# Mutating a minibinder against an ABM domain-containing protein

The binder covered a mostly helical surface of its target, a bacterial ABM domain-containing protein. One target helix offered a methionine flanked by glutamates, while a second helix and the loop after it added threonines, a histidine and an alanine.

Target sequence: MFMSIRRYRIGEGQRDEVIQMVDEGWTDHLRKEPGFLSYHLVATDANELMSMTACIDEDTLERVVQKSGEWVGTHLTALDVKLEHSSVGKVVSHLGD

Starting binder, 63 residues: SASGLSKEQKQAILKIAQAIFKAIMKAIREGLKTKDPRKKRIYKALGTLVRKGFIRFVDWLMA

On the binder's first helix, Gln18 and Lys22 met the target between Thr74 and Ala78, while Met25 and Arg29 faced its Glu17. On the binder's second helix, Phe54 and Ile55 covered the target's Met21 and His75, and Arg51 paired with its Glu24. Every binding outcome here was computed from predicted structures, and nothing was measured. All mutations were in the binder.

## Mutant 1

Introducing glutamine in place of Met25 and tyrosine in place of Phe54 was predicted to lower binding relative to the starting design. Gln25 hydrogen-bonded to the target's Glu17, where methionine had packed. Tyr54 still met the target's Met21 but lost His75, suggesting that its hydroxyl fitted poorly, although either mutation could have been responsible.

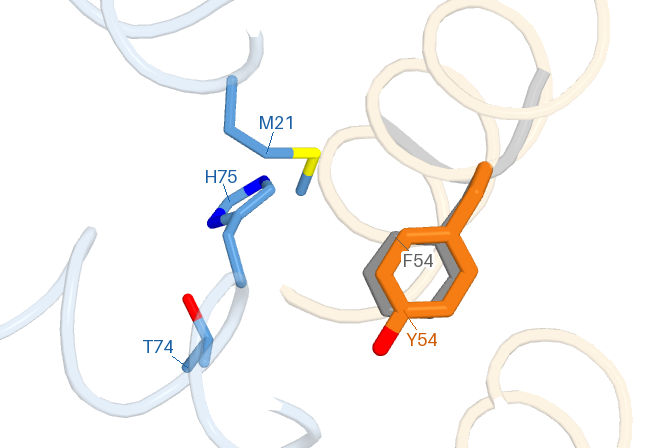
Tyrosine (orange) in place of Phe54 (gray), with the target's Met21, Thr74 and His75 in blue. The close-ups each come from a single predicted structure, whose polar contacts are dashed; the text follows the consensus of the predictions, so the two can differ.

## Mutant 2

The mutant with alanine in place of Lys22 and valine in place of Ile55, set against the best design so far, was a weaker predicted binder. Lys22 had rested on the target's Ala78, and Ile55 on its Met21, Glu24, Gly25 and His75. Shorter side chains may have covered less surface, but the new pose was uncertain.

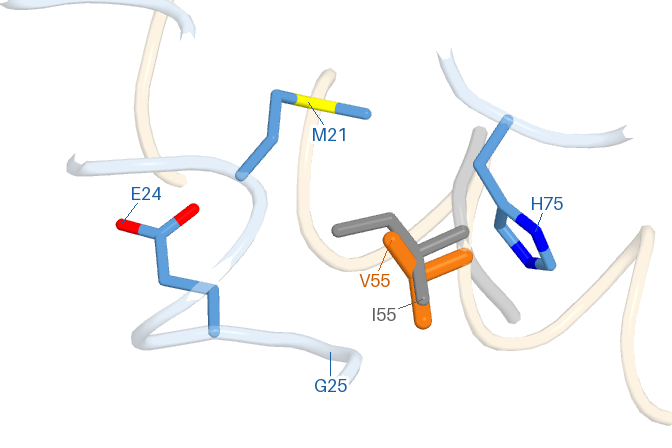
Valine in place of Ile55, with the target's Met21, Glu24, Gly25 and His75.

## Mutant 3

Introduced into the best design so far, threonine in place of Gln18 and glutamine in place of Asp59 produced a large loss in computed binding. Gln18 had hydrogen-bonded to the target's Thr74 backbone and Thr77, and Asp59 to its His75. Such bonds depend on reach, which both mutations altered, though no reliable pose emerged to test that explanation.

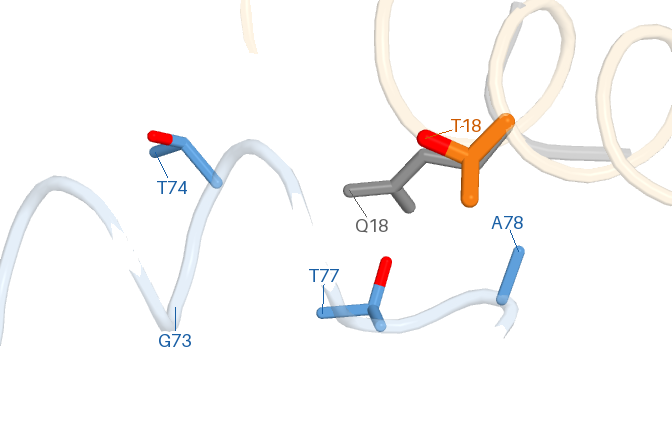
Threonine in place of Gln18, overlaid on the earlier pose, with the target's Thr74 and Thr77.

## Mutant 4

Introducing lysine in place of Arg29 was expected to lower binding. Arginine had formed a salt bridge with the target's Glu17, whereas lysine found no consistent partner. The charge was unchanged, so reach or geometry probably mattered in this setting.

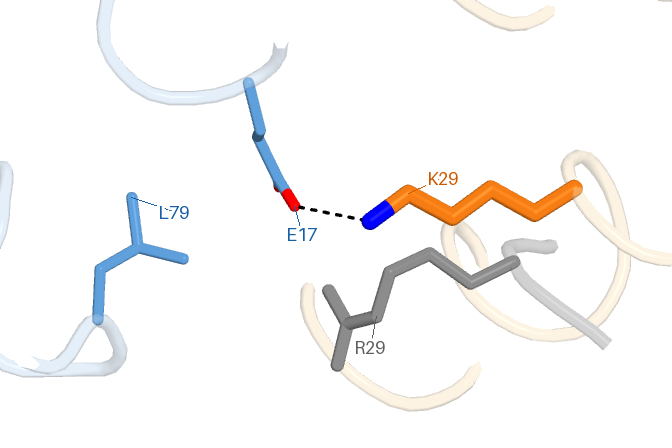
Lysine in place of Arg29, with the target's Glu17 and Leu79.

## Mutant 5

The mutant with leucine in place of Lys22 and tyrosine in place of Asp59 was predicted to bind about as well as the best design so far. It sat differently, however: position 22 left the target's Ala78 for Pro34 and Ile56, and position 59 left the target's His75 for Met1 and His94. The tie said little about the original site, and neither mutation was kept.

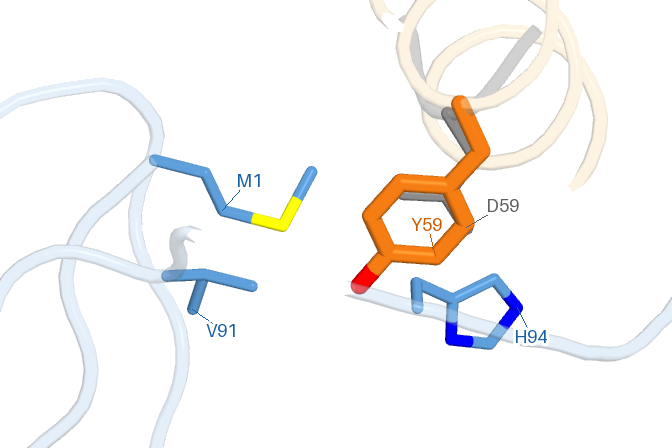
Tyrosine in place of Asp59, with the old binder overlaid on the new pose and the target's Met1, Val91 and His94.

## Mutant 6

Introduced into the best design so far, glutamate in place of Arg29 and leucine in place of Phe54 caused a steep predicted loss in binding. The mutant could not be placed with confidence. Glutamate may have repelled the target's Glu17, and leucine lacked the ring that had covered its Met21 and His75.

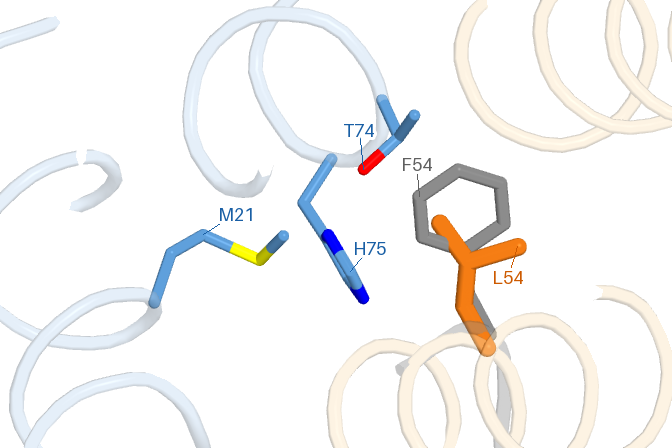
Leucine in place of Phe54, overlaid on the earlier pose, with the target's Met21, Thr74 and His75.

## Mutant 7

Introducing leucine in place of Arg51 and glutamate in place of Lys52 was predicted to lower binding sharply. Both original residues had touched the target's Glu24, arginine through a salt bridge. Trading positive charges for a negative one beside that acid was plausibly costly, though the pose remained unresolved.

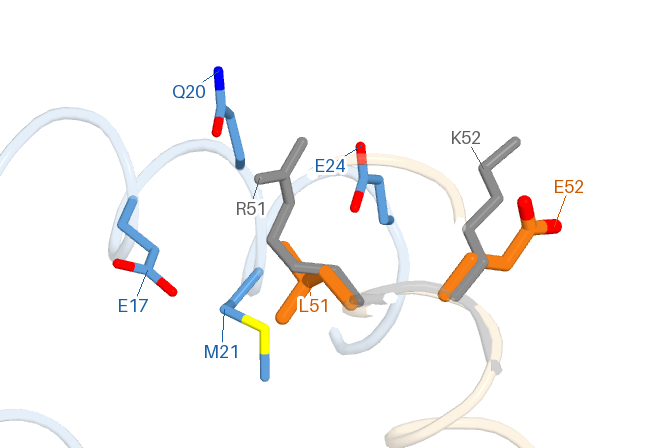
Leucine in place of Arg51 and glutamate in place of Lys52, overlaid on the earlier pose, with the target's Gln20, Met21 and Glu24.

## Mutant 8

The mutant with glutamine in place of Arg51 was a far weaker predicted binder than the best design so far. Arginine had hydrogen-bonded to the target's Gln20, lain against Gln20 and Met21, and paired with Glu24. No dependable pose emerged, but this single mutation suggested that polarity could not replace arginine's length and charge.

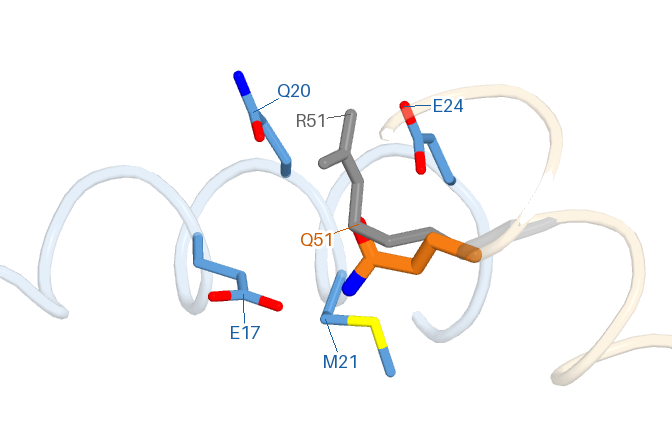
Glutamine in place of Arg51, overlaid on the earlier pose, with the target's Gln20, Met21 and Glu24.

## Mutant 9

Introduced into the best design so far, tyrosine in place of Lys22 and asparagine in place of Thr48 produced a loss in modelled binding. Lys22 had leaned on the target's Ala78, while Thr48, on the binder's second helix, had only grazed the target's Glu24. With the new placement in doubt, neither mutation could be singled out.

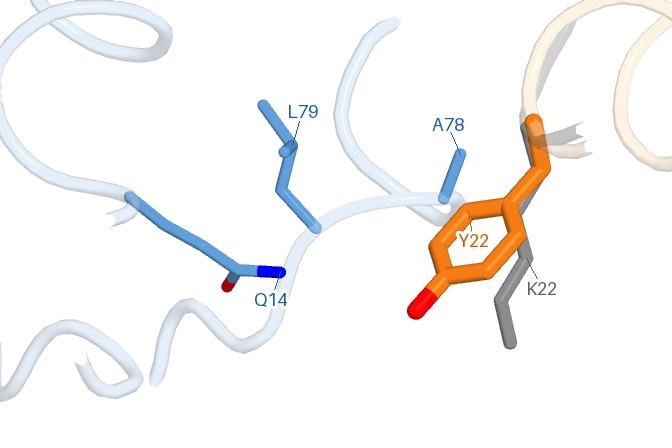
Tyrosine in place of Lys22, overlaid on the earlier pose, with the target's Gln14, Ala78 and Leu79.

## Mutant 10

Introducing serine in place of Arg51 was expected to lower binding. Short, neutral serine presumably could not span the target's Gln20, Met21 and Glu24. The pose was uncertain, leaving unexplained why serine cost less than glutamine.

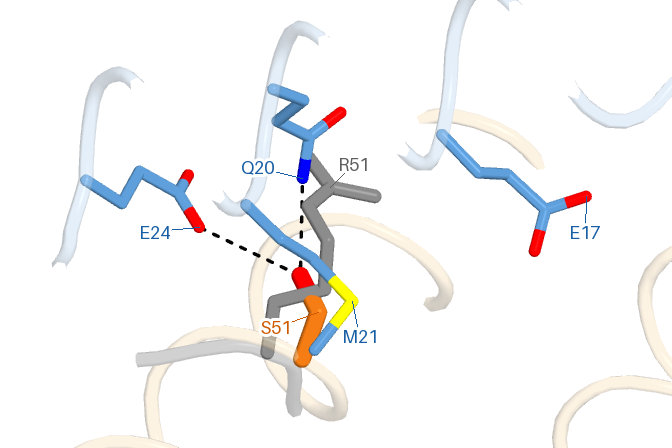
Serine in place of Arg51, with the target's Gln20, Met21 and Glu24.

## Mutant 11

The mutant with tyrosine in place of Arg51 and histidine in place of Lys52 was a much weaker computed binder than the best design so far. It had no trustworthy pose. Largely neutral rings were probably poor substitutes for flexible, positive side chains beside the target's Glu24.

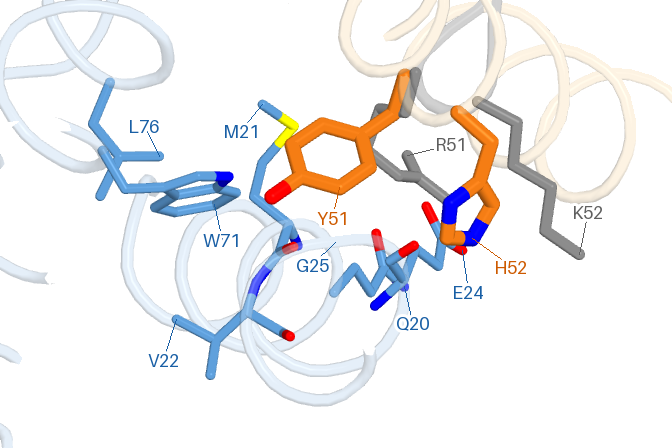
Tyrosine in place of Arg51 and histidine in place of Lys52, overlaid on the earlier pose, with target residues including Gln20, Met21, Glu24 and Trp71.

## Mutant 12

Introduced into the best design so far, tyrosine in place of Arg29 and methionine in place of Arg51 produced a predicted loss in binding. The arrangement was unclear, but neither neutral replacement could reproduce the salt bridges to the target's Glu17 and Glu24. The starting design remained the best so far.

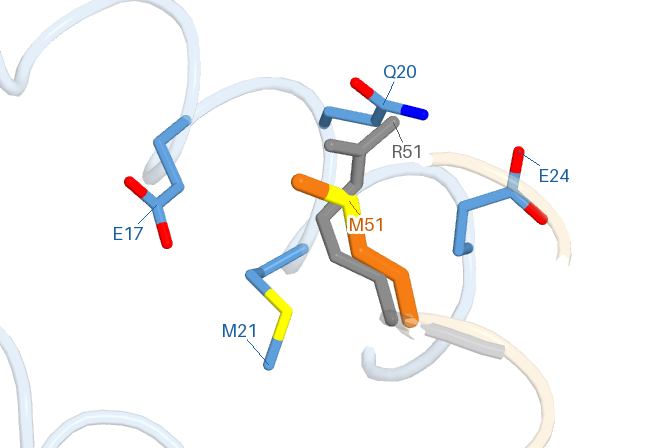
Methionine in place of Arg51, with the target's Glu17, Gln20, Met21 and Glu24.

## Mutant 13

Introducing arginine in place of Met25 was predicted to raise binding. Arginine kept methionine's packing against the target's Glu17, added a salt bridge to it and reached Leu79. A long chain with a positive tip apparently suited an acid with a hydrophobic neighbour. Meanwhile, the binder's Gln18 exchanged its hydrogen bond to the target's Thr77 for packing. Arg25 was carried forward.

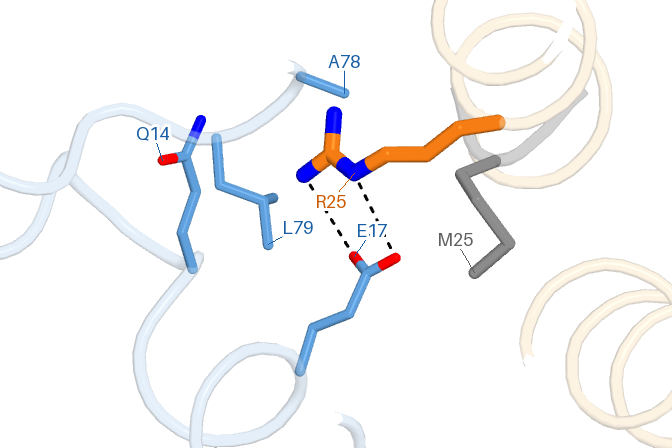
Arginine in place of Met25, with the target's Gln14, Glu17, Ala78 and Leu79.

## Mutant 14

The mutant with lysine in place of Arg29 and histidine in place of Ile55, set against the Arg25 design, was a stronger predicted binder. In that design Arg29 had only brushed the target's Gly13 and Glu17, whereas Lys29 lay against Glu17 and formed a salt bridge. His55 retained isoleucine's contacts with the target's Met21, Glu24 and His75, added Gly25 and Trp71, and hydrogen-bonded to His75 and the Met21 backbone. The binder's Arg25 and Val58 lost packing against the target's Glu17 and Thr74, respectively.

Lys29 alone had been unfavorable in mutant 4, but Arg25 had since changed its surroundings, so the gain could not be assigned to either mutation. Both were kept.

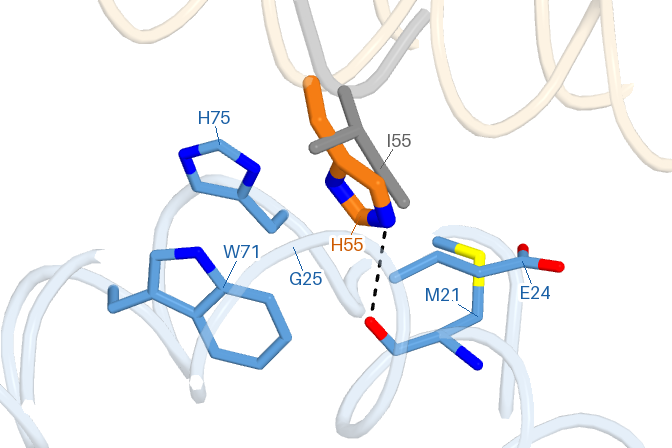
Histidine in place of Ile55, with the target's Met21, Glu24, Gly25, Trp71 and His75.

## Mutant 15

Introduced into the best design so far, tyrosine in place of Lys22 produced a large loss in predicted binding. The contact with the target's Ala78 vanished, tyrosine found no lasting replacement, and the binder shifted. A bulky ring seemed ill suited to that loop, consistent with mutant 9.

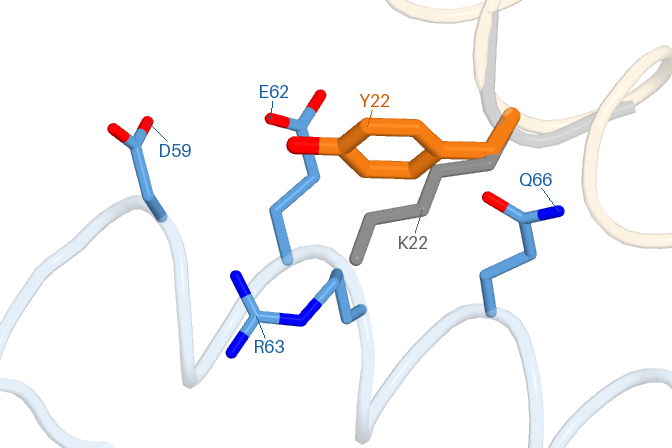
Tyrosine in place of Lys22, with the old binder overlaid on the new pose and the target's Asp59, Glu62, Arg63 and Gln66.

## Mutant 16

Introducing valine in place of Thr48 was expected to leave binding about the same. These similarly sized side chains both just skimmed the target's Glu24, so threonine's hydroxyl probably contributed little. Thr48 stayed.

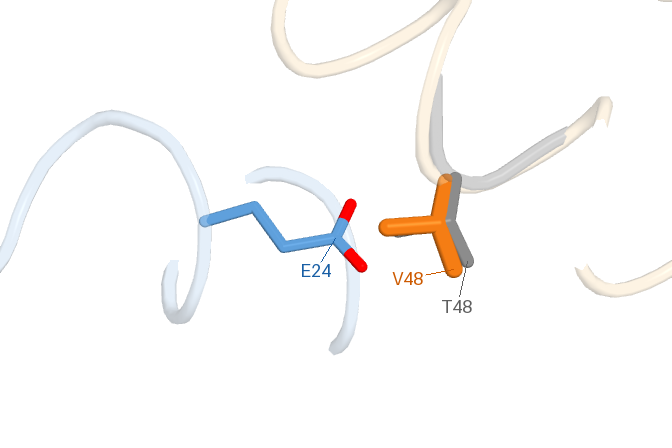
Valine in place of Thr48, with the target's Glu24.

## Mutant 17

The mutant with histidine in place of Phe54, set against the best design so far, was a far weaker modelled binder. Histidine still touched the target's His75 and gained a hydrogen bond to its backbone, but lost Met21. The binder's Arg25 and Val58 regained their earlier packing, which did not compensate. As with tyrosine, a more polar ring apparently could not cover both target residues, and Phe54 stayed.

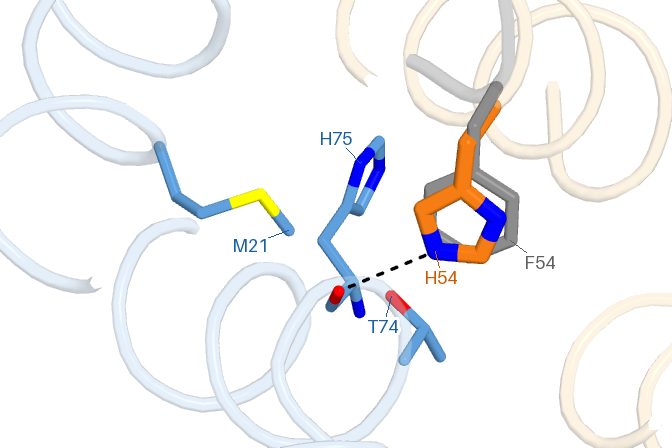
Histidine in place of Phe54, with the target's Met21, Thr74 and His75.

## The final design

The best design overall was mutant 14, carrying arginine in place of Met25, lysine in place of Arg29 and histidine in place of Ile55. It was predicted to bind far better than the starting design, with a confidently modelled interface.

Final sequence: SASGLSKEQKQAILKIAQAIFKAIRKAIKEGLKTKDPRKKRIYKALGTLVRKGFHRFVDWLMA

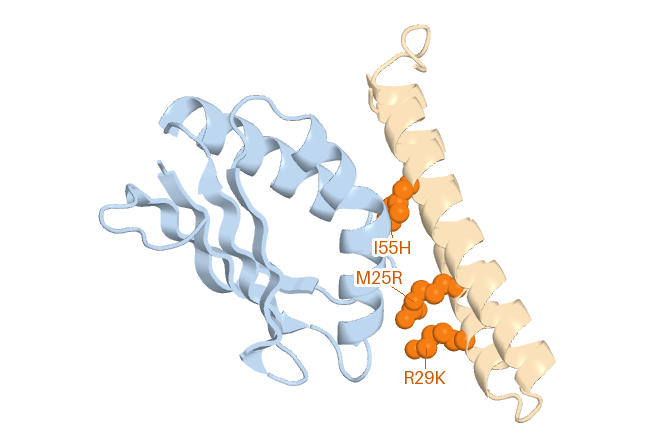
The whole final complex, with the target pale blue, the binder pale orange and side chains that differ from the start as orange spheres.

## What this target wanted from a binder

The predictions favored a packed centre flanked by positive charge. At the centre, phenylalanine at binder position 54 covered the target's Met21 and His75, while histidine at 55, tested only alongside Lys29, combined packing with hydrogen bonds. On the flanks, arginine at 51 paired with the target's Glu24, and arginine at 25, joined by lysine at 29, paired with its Glu17. The binder's Gln18 and Asp59 supplied hydrogen bonds whose separate worth was untested, and its slender Lys22 rested on the target's Ala78. Peripheral position 48 accepted threonine or valine.

The predictions argued against neutral replacements for the binder's Arg51, more polar rings at 54 and tyrosine at 22. On the weaker evidence of paired mutations, they also disfavored smaller side chains at 54 and 55, and acids facing the target's glutamates.